Biochemist: What are the two sequences?

Structural biologist: The target is short-chain-fatty-acid–CoA ligase (acyl-CoA synthetase) from Escherichia coli, possibly just one domain of it: MEDILLQHPKIHDACVVAMSDERLGERSCAYVVLKAPHHSLSLEEVVAFFSRKRVAKYKYPEHIVVIEKLPRTTSGKIQKFLLRKDIMRRLTQDVCEEIE

The starting binder is an antibody Fv, numbered sequentially along each chain: VH: EVQLQQSGAELVKPGASVKISCKASGYTFTRHIMNWVKQSRGKSLEWIGYIKPGNGKTNYNQRFKGKATLTVDKSSSTAYIQLNSLTSEDSAVYYCARLIPDDYENSGYWGQGTSVTVSS VL: DIVMTQTTSSLSASLGDRVTISCRASQDVGQLLNWYQQKPDGTVKLLLYYADRLGSGVPSRFSGSGSGTDYSLTISNLEPEDIATYYCQQDFSTTLTFGGGTKLEIK

A model of the two together, with the target as the first chain:
Amino acid sequence: MEDILLQHPKIHDACVVAMSDERLGERSCAYVVLKAPHHSLSLEEVVAFFSRKRVAKYKYPEHIVVIEKLPRTTSGKIQKFLLRKDIMRRLTQDVCEEIE
Amino acid sequence: EVQLQQSGAELVKPGASVKISCKASGYTFTRHIMNWVKQSRGKSLEWIGYIKPGNGKTNYNQRFKGKATLTVDKSSSTAYIQLNSLTSEDSAVYYCARLIPDDYENSGYWGQGTSVTVSS
Amino acid sequence: DIVMTQTTSSLSASLGDRVTISCRASQDVGQLLNWYQQKPDGTVKLLLYYADRLGSGVPSRFSGSGSGTDYSLTISNLEPEDIATYYCQQDFSTTLTFGGGTKLEIK
Repeated sequence: MEDILLQHPKIHDACVVAMSDERLGERSCAYVVLKAPHHSLSLEEVVAFFSRKRVAKYKYPEHIVVIEKLPRTTSGKIQKFLLRKDIMRRLTQDVCEEIE
Repeated sequence: EVQLQQSGAELVKPGASVKISCKASGYTFTRHIMNWVKQSRGKSLEWIGYIKPGNGKTNYNQRFKGKATLTVDKSSSTAYIQLNSLTSEDSAVYYCARLIPDDYENSGYWGQGTSVTVSS
Repeated sequence: DIVMTQTTSSLSASLGDRVTISCRASQDVGQLLNWYQQKPDGTVKLLLYYADRLGSGVPSRFSGSGSGTDYSLTISNLEPEDIATYYCQQDFSTTLTFGGGTKLEIK
């Protein structure tokens, strides 16, 4: 999923995290950093891109969050636990797009 | 189908102001940046600036700061450009446009253009 | 500002020809580059986006290529309706800029 996202012309960096939803079970969320800060990226746009690449639907991200930078250690490793905490906070505030 | 319908041609005197409208239809107005572009006779396209309709935030080409003011009316899905202190150099066709494509909609849409003539 | 240069301002070709229009950016624009067609009546249409993707309803005789600073638009099998001016435009920067345009005439 991350490798396909990085092929999108708008995407500079990406990380996918799994999250638990008490009502909906496990969901995938893609955190993306865009190449240009004035762009936006919708879930519909990502789905269209995955469809064009003929990606199997079970590999599609279910949520997209655009952020300014991914949290990394000084060695460059992505701190996925911070992203998992962030998406859980966002879900309690009713602020995520979903794929149907 | 996406449409950007602009207001009609303007003939104005130097020093006056003009306000051009661009009514959007066929898409969610607040999800896409609206751009304005100027083209003088026989010249290239010049980007004036954009507005984010969702929050009204603007970004202007430095050359048009003080000349152009971009606004939106979300309730009517209409973007506006106001041009102040007009001179003959402001005589041009003005376009509204979605210049940042959306792969979901295969989008890049332009209004039909609005001619502004400043007679001295 | 990112300067977009189309060194050829005017181009003349015959029906059925293959033509290539060049565009150079003053810095890497990450393939965030669009091509527009402006007909003589002033109407403007998106031809290509993200350097090489066809806009809606655009014939496959149009194609794009390039990366970094160097981009091109190719029209194969030139038809009479292709009489237009062609502009490149970058959307990498928050200050959007256009090339100077290349006017295509059919002799």

Biochemist: Where does it sit?

Structural biologist: On a target helix bearing Glu44, Glu45, Ala48, Phe49 and Arg52, and on two target loops, His8 to Lys10 and Lys35 to His39. All the structures and binding effects here are computed, and none is measured.

Biochemist: The first round is heavy-chain p.Ile33Leu, in CDR-H1. What happens?

Structural biologist: Predicted binding is essentially unchanged. Isoleucine only grazes target His38, and leucine does the same, so moving the side chain's branch point seems to matter little. The starting design remains the running best.

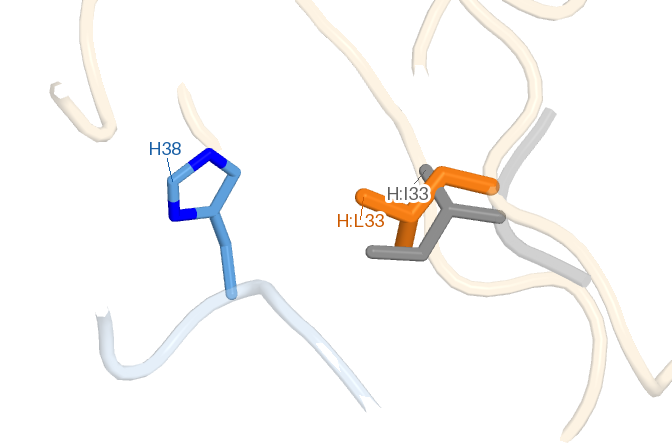
Heavy-chain p.Ile33Leu beside target His38, with the old side chain gray, the new one orange and target residues blue, as in all close-ups. Dashes in these pictures mark polar contacts in a single prediction; the discussion ignores those that don't recur across predictions.

Biochemist: What about light-chain p.Leu32Ile/p.Thr94Asp, in CDR-L1 and CDR-L3?

Structural biologist: The pair is disfavored by the calculation and is dropped. Leu32 rests against target Pro9, Lys35 and His39, and Thr94 against target Pro37 and His38. The variant has no reliable pose. Either reshaping the leucine or putting a charge beside the proline could be responsible.

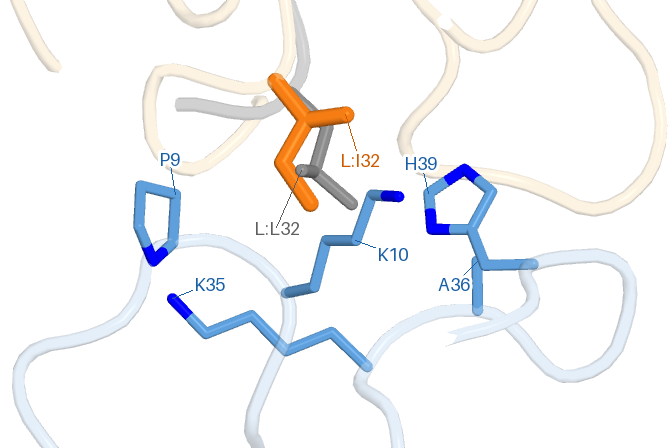
Light-chain p.Leu32Ile with target Pro9, Lys10, Lys35, Ala36 and His39.

Biochemist: And heavy-chain p.Ile33Leu/p.Tyr104Ile, which reaches into CDR-H3?

Structural biologist: Predicted affinity rises, and both mutations enter the running best. Leu33 now packs against target His38, while Ile104 lies on target Glu44 and Glu45, as the tyrosine did. Since Leu33 alone makes no difference, the gain appears to need Ile104, perhaps with Leu33's help. A compact aliphatic group may fit the glutamates' carbon stems better than a ring.

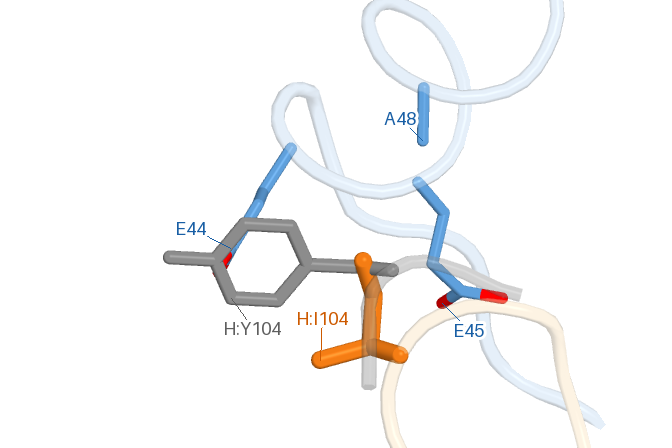
Heavy-chain p.Tyr104Ile with target Glu44, Glu45 and Ala48.

Biochemist: How does light-chain p.Arg53Gln, in CDR-L2, fare?

Structural biologist: It is expected to be a stronger binder and becomes the running best. Arg53 presses against target Arg52, positive against positive, whereas neutral glutamine only brushes it. Relief of that repulsion is the likely benefit. Other contacts shift too: heavy-chain Asp103 gains a hydrogen bond to target His8 and approaches target Glu45, while heavy-chain Asp102 loses a salt bridge to target Lys10.

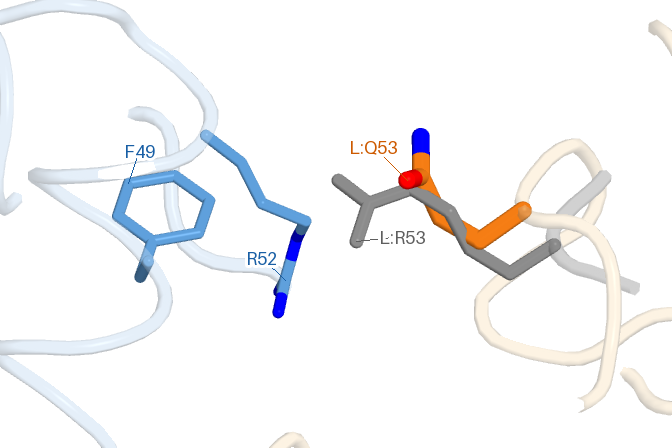
Light-chain p.Arg53Gln with target Phe49 and Arg52.

Biochemist: What does light-chain p.Leu32Ile do by itself?

Structural biologist: Predicted affinity falls sharply, so leucine stays. In the running best it nestles against target Pro9, Lys10 and His39, touching both loops. With isoleucine, the antibody cannot be placed with confidence. The two are equally large and similarly hydrophobic, which suggests that shape matters here.

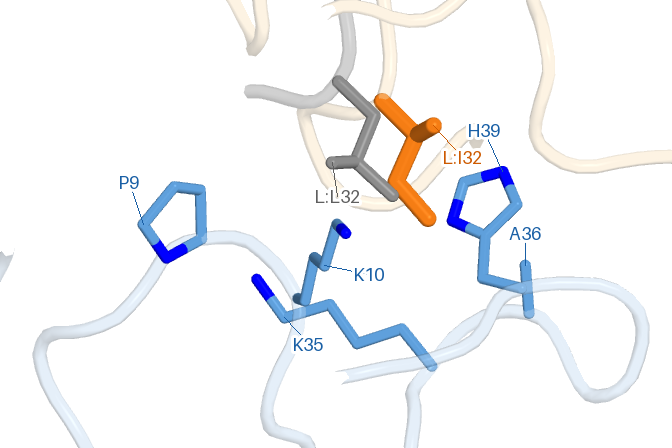
Light-chain p.Leu32Ile among target Pro9, Lys10, Lys35, Ala36 and His39.

Biochemist: Next is light-chain p.Asp91Tyr, in CDR-L3.

Structural biologist: That is predicted to be harmful and is not kept. Asp91 makes backbone hydrogen bonds with target His38 and His39, plus a further hydrogen bond to His39. Tyrosine keeps the backbone bonds but loses the extra one, and the pose shifts. A small carboxylate probably partners the histidine better than a bulky phenol.

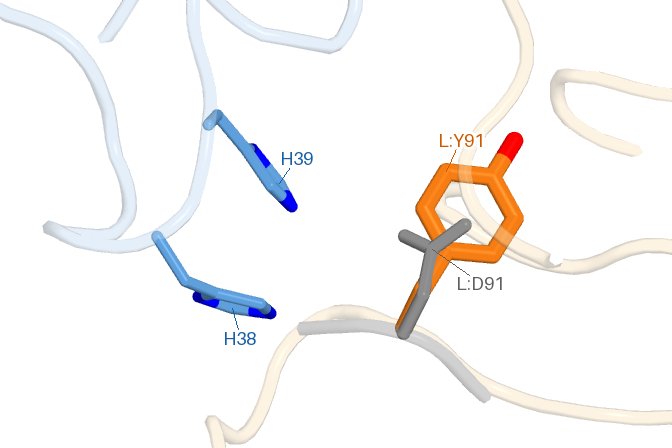
Light-chain p.Asp91Tyr with target His38 and His39.

Biochemist: What of heavy-chain p.Asn55His, in CDR-H2, together with light-chain p.Ser93Lys, in CDR-L3?

Structural biologist: Predicted binding is reduced, and neither is retained. Heavy-chain Asn55 has no consistent target contact, and histidine there only skims target Glu100. Light-chain Lys93 preserves serine's backbone hydrogen bond to target His38, but neighboring Thr94 loses its packing on target Pro37. That loosening may contribute, though neither mutation can be singled out.

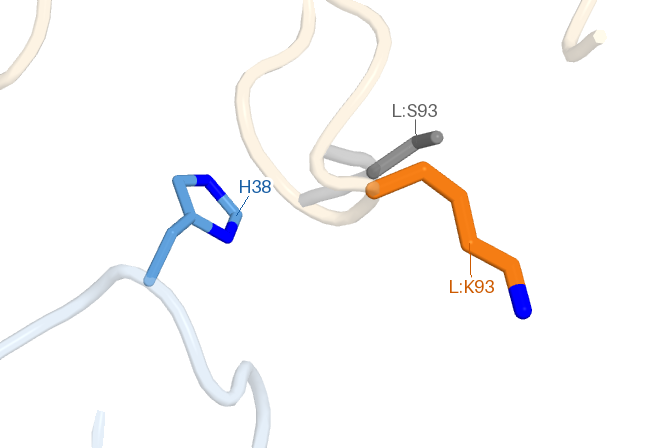
Light-chain p.Ser93Lys beside target His38.

Biochemist: How about heavy-chain p.Ile104His?

Structural biologist: It is strongly disfavored by the calculation, and Ile104 stays. Isoleucine covers target Glu44 and Glu45, while histidine leaves the docking uncertain. One might expect histidine to suit acidic neighbors, but the position seems to depend more on nonpolar packing, which tyrosine and isoleucine both supply better.

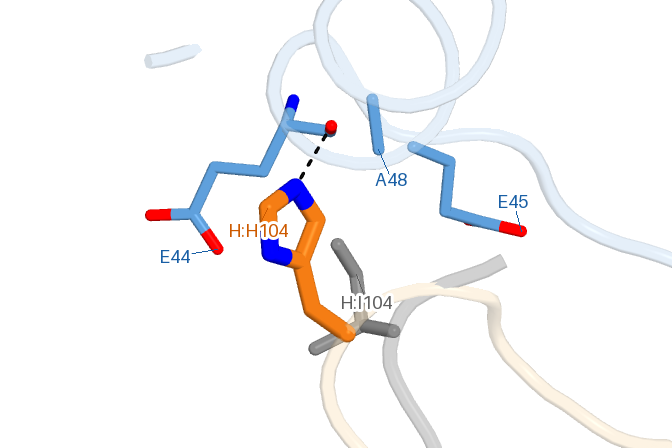
Heavy-chain p.Ile104His with target Glu44, Glu45 and Ala48.

Biochemist: And light-chain p.Phe92Leu, in CDR-L3?

Structural biologist: Predicted binding is improved, making this the running best. Both residues lean on target Lys35, and heavy-chain Ile100 regains packing on target His38 that it loses when light-chain Gln53 comes in. The smaller leucine may let the loops settle more snugly, although its own contacts don't explain the gain.

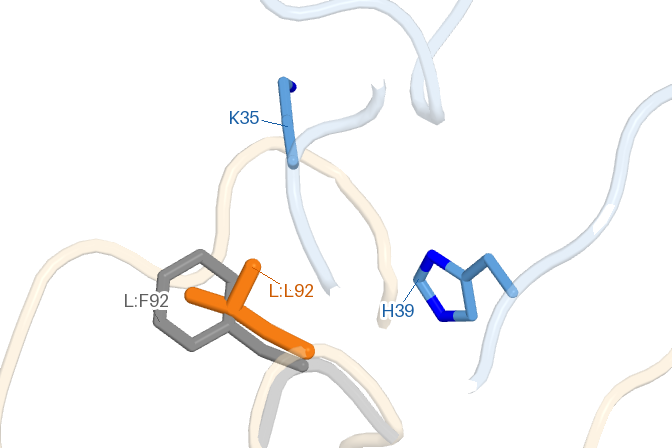
Light-chain p.Phe92Leu with target Lys35 and His39.

Biochemist: What comes of heavy-chain p.Tyr50Asp, in CDR-H2, with light-chain p.Leu32Tyr?

Structural biologist: The variant is expected to be a much weaker binder and is discarded. Heavy-chain Tyr50 lies against target His38, and light-chain Leu32 against target Pro9 and His39. No dependable pose remains. One mutation removes an aromatic surface and the other may crowd the loops, but their effects can't be separated.

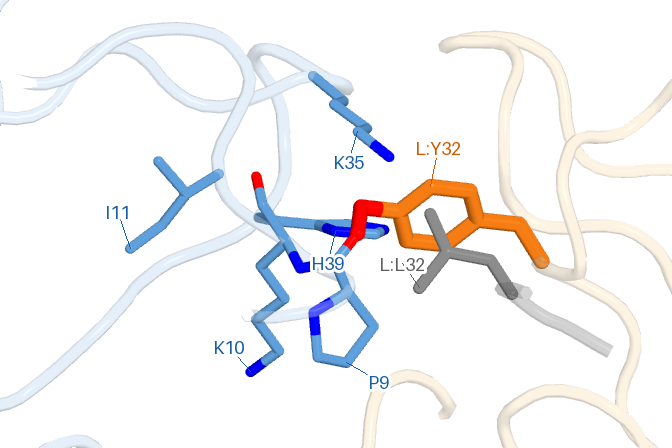
Light-chain p.Leu32Tyr with target Pro9, Lys10, Ile11, Lys35 and His39.

Biochemist: Then heavy-chain p.Asp103Val, in CDR-H3?

Structural biologist: Predicted affinity drops steeply, so the aspartate is kept. It forms a salt bridge with target Arg52, and with valine no convincing complex emerges. Valine cannot pair with the arginine, and its branched side chain may also sit awkwardly in the antibody loop.

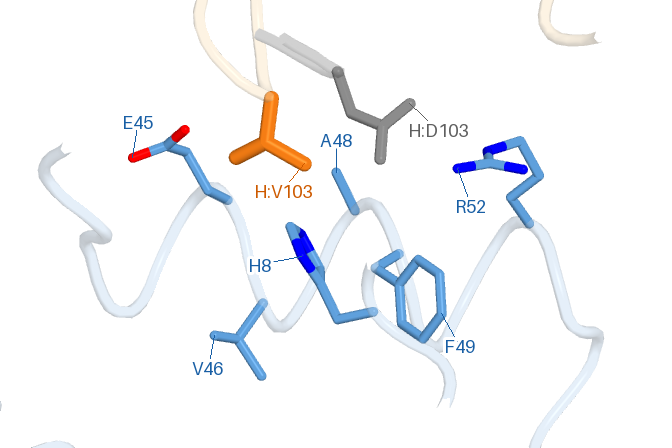
Heavy-chain p.Asp103Val, laid onto the earlier design's pose, with target His8, Glu45, Phe49 and Arg52.

Biochemist: And heavy-chain p.Asp103Gly?

Structural biologist: Predicted binding is reduced, though less than with valine, and Asp103 stays. The salt bridge to target Arg52 gives way to a backbone hydrogen bond. Glycine's flexibility may permit that partial substitute, but both replacements suggest that the negative charge is valuable.

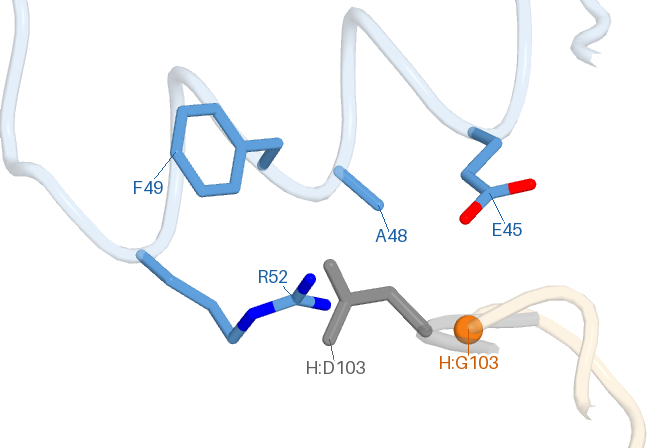
Heavy-chain p.Asp103Gly with target Glu45, Ala48, Phe49 and Arg52.

Biochemist: What about light-chain p.Leu32Asn/p.Leu92Tyr?

Structural biologist: Together they are predicted to be very harmful, and both leucines remain. Leu32 packs against target Pro9 and His39, and Leu92 against target Lys35, whereas the variant's placement is unresolved. Asparagine makes one hydrophobic contact polar and tyrosine restores bulk at the other. Either could be costly.

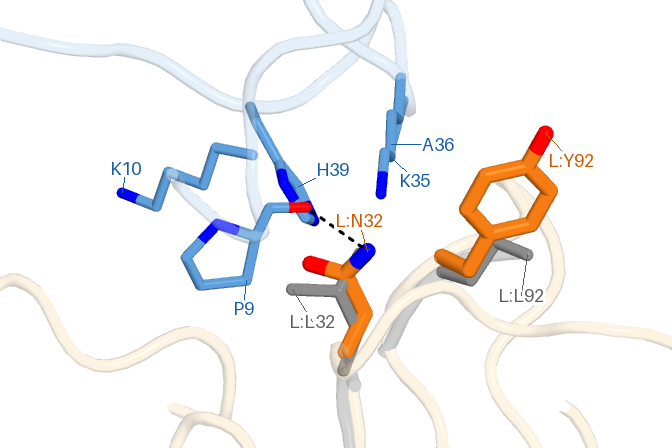
Light-chain p.Leu32Asn/p.Leu92Tyr with target Pro9, Lys10, Lys35, Ala36 and His39.

Biochemist: How does heavy-chain p.Asp103Asn do alongside light-chain p.Tyr50Val, in CDR-L2?

Structural biologist: The calculation strongly disfavors the combination, and it is set aside. Heavy-chain Asp103 pairs with target Arg52, while light-chain Tyr50 spreads across target His8, Pro9 and Lys10. The variant gives no trustworthy structure. Asparagine lacks the charge and valine lacks the broad ring, so two supports may go at once.

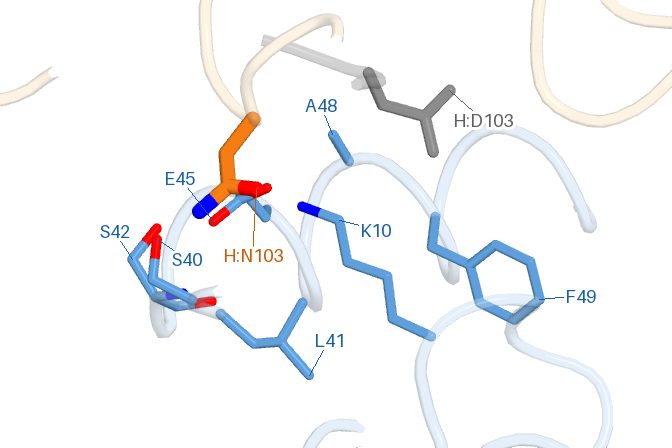
Heavy-chain p.Asp103Asn, laid onto the earlier design's pose, with target Lys10, Glu45, Ala48 and Phe49.

Biochemist: And light-chain p.Asp91Tyr/p.Ser93His?

Structural biologist: Predicted affinity falls a long way, leaving the running best as it is. Asp91 hydrogen-bonds to target His38 and His39, and Ser93 to His38. The variant adopts a different pose, with both new residues making backbone hydrogen bonds to target Gln93 instead. Two larger side chains may no longer fit against the histidine loop.

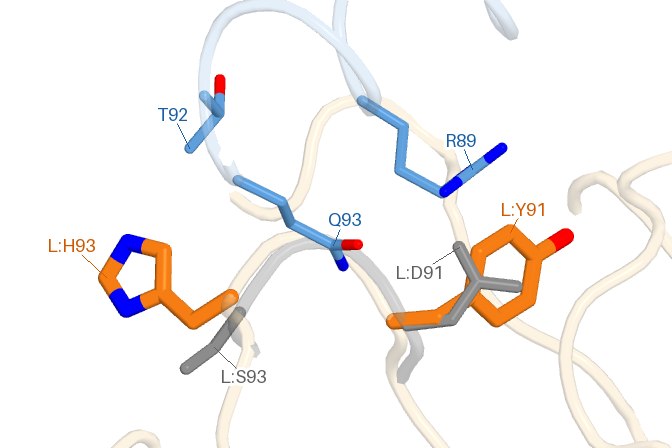
Light-chain p.Asp91Tyr/p.Ser93His, with the old binder laid onto the new pose, near target Arg89, Thr92 and Gln93.

Biochemist: What does light-chain p.Ser93Leu give?

Structural biologist: It is expected to bind far more weakly, so serine stays. Ser93 makes a backbone hydrogen bond with target His38, and the leucine variant has no well-defined binding mode. That bond alone doesn't explain a need for serine, but a small polar residue may help the antibody loop hold its shape.

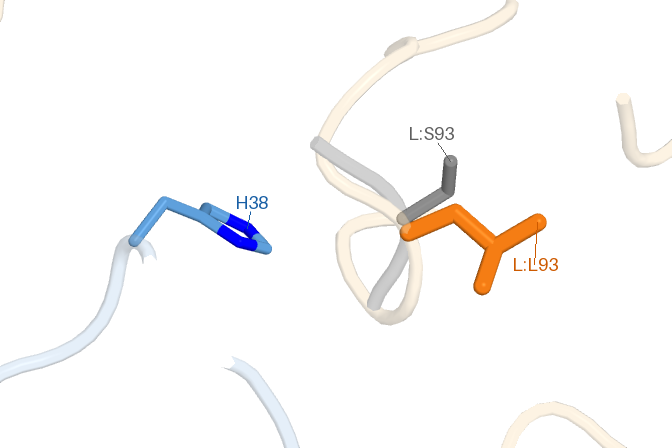
Light-chain p.Ser93Leu beside target His38.

Biochemist: And heavy-chain p.Ile104Pro?

Structural biologist: Predicted binding is reduced, and isoleucine is retained. Proline still meets target Glu45 but no longer reaches Glu44, and heavy-chain Asp102 also loses its packing on Glu45. Though nonpolar, proline is shorter and constrains the backbone, which probably draws CDR-H3 partly off the helix.

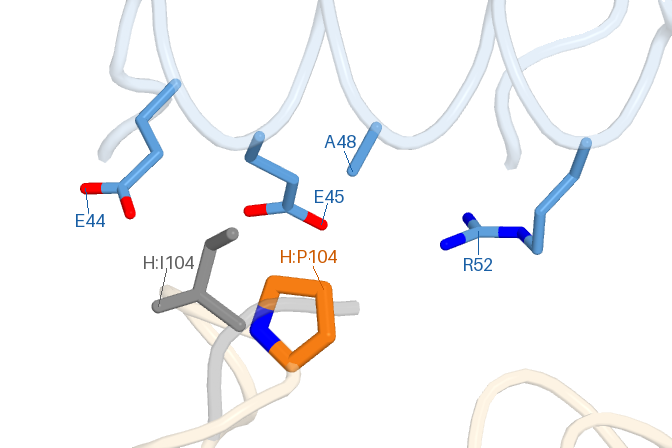
Heavy-chain p.Ile104Pro with target Glu44, Glu45, Ala48 and Arg52.

Biochemist: Which design is best overall?

Structural biologist: The one carrying heavy-chain p.Ile33Leu/p.Tyr104Ile and light-chain p.Arg53Gln/p.Phe92Leu. It is expected to be a far stronger binder than the start, although its modelled interface is only moderately confident. Its sequence is: VH: EVQLQQSGAELVKPGASVKISCKASGYTFTRHLMNWVKQSRGKSLEWIGYIKPGNGKTNYNQRFKGKATLTVDKSSSTAYIQLNSLTSEDSAVYYCARLIPDDIENSGYWGQGTSVTVSS VL: DIVMTQTTSSLSASLGDRVTISCRASQDVGQLLNWYQQKPDGTVKLLLYYADQLGSGVPSRFSGSGSGTDYSLTISNLEPEDIATYYCQQDLSTTLTFGGGTKLEIK

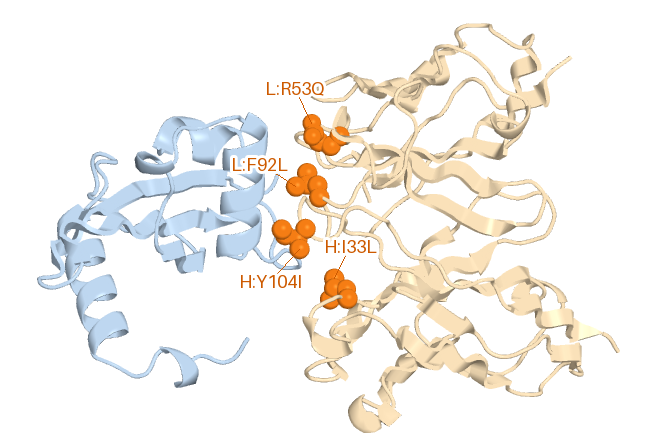
The whole final complex, with the target pale blue, the binder pale orange and side chains that differ from the start as orange spheres.

Biochemist: So what does this target want from a binder?

Structural biologist: Along the target helix, the predictions favor an aliphatic side chain, heavy-chain Ile104, over Glu44 and Glu45. Target Arg52 is best met by a negative charge, heavy-chain Asp103, and a neutral polar neighbor, light-chain Gln53, which hydrogen-bonds to it in the final model.

At the target loops, they favor light-chain Leu32 against Pro9 and His39, light-chain Leu92 against Lys35, and small polar light-chain Asp91 and Ser93 along His38 and His39. Heavy-chain Tyr50, Leu33 and Ile100 surround target His38, and light-chain Tyr50 covers target His8 to Lys10. Both tyrosines look worth keeping, though neither is changed on its own.

The predictions argue against a positive charge facing target Arg52, losing its acidic partner, histidine or proline at heavy-chain 104, and bulky residues at light-chain 91 to 93. At light-chain 32, even isoleucine is disfavored.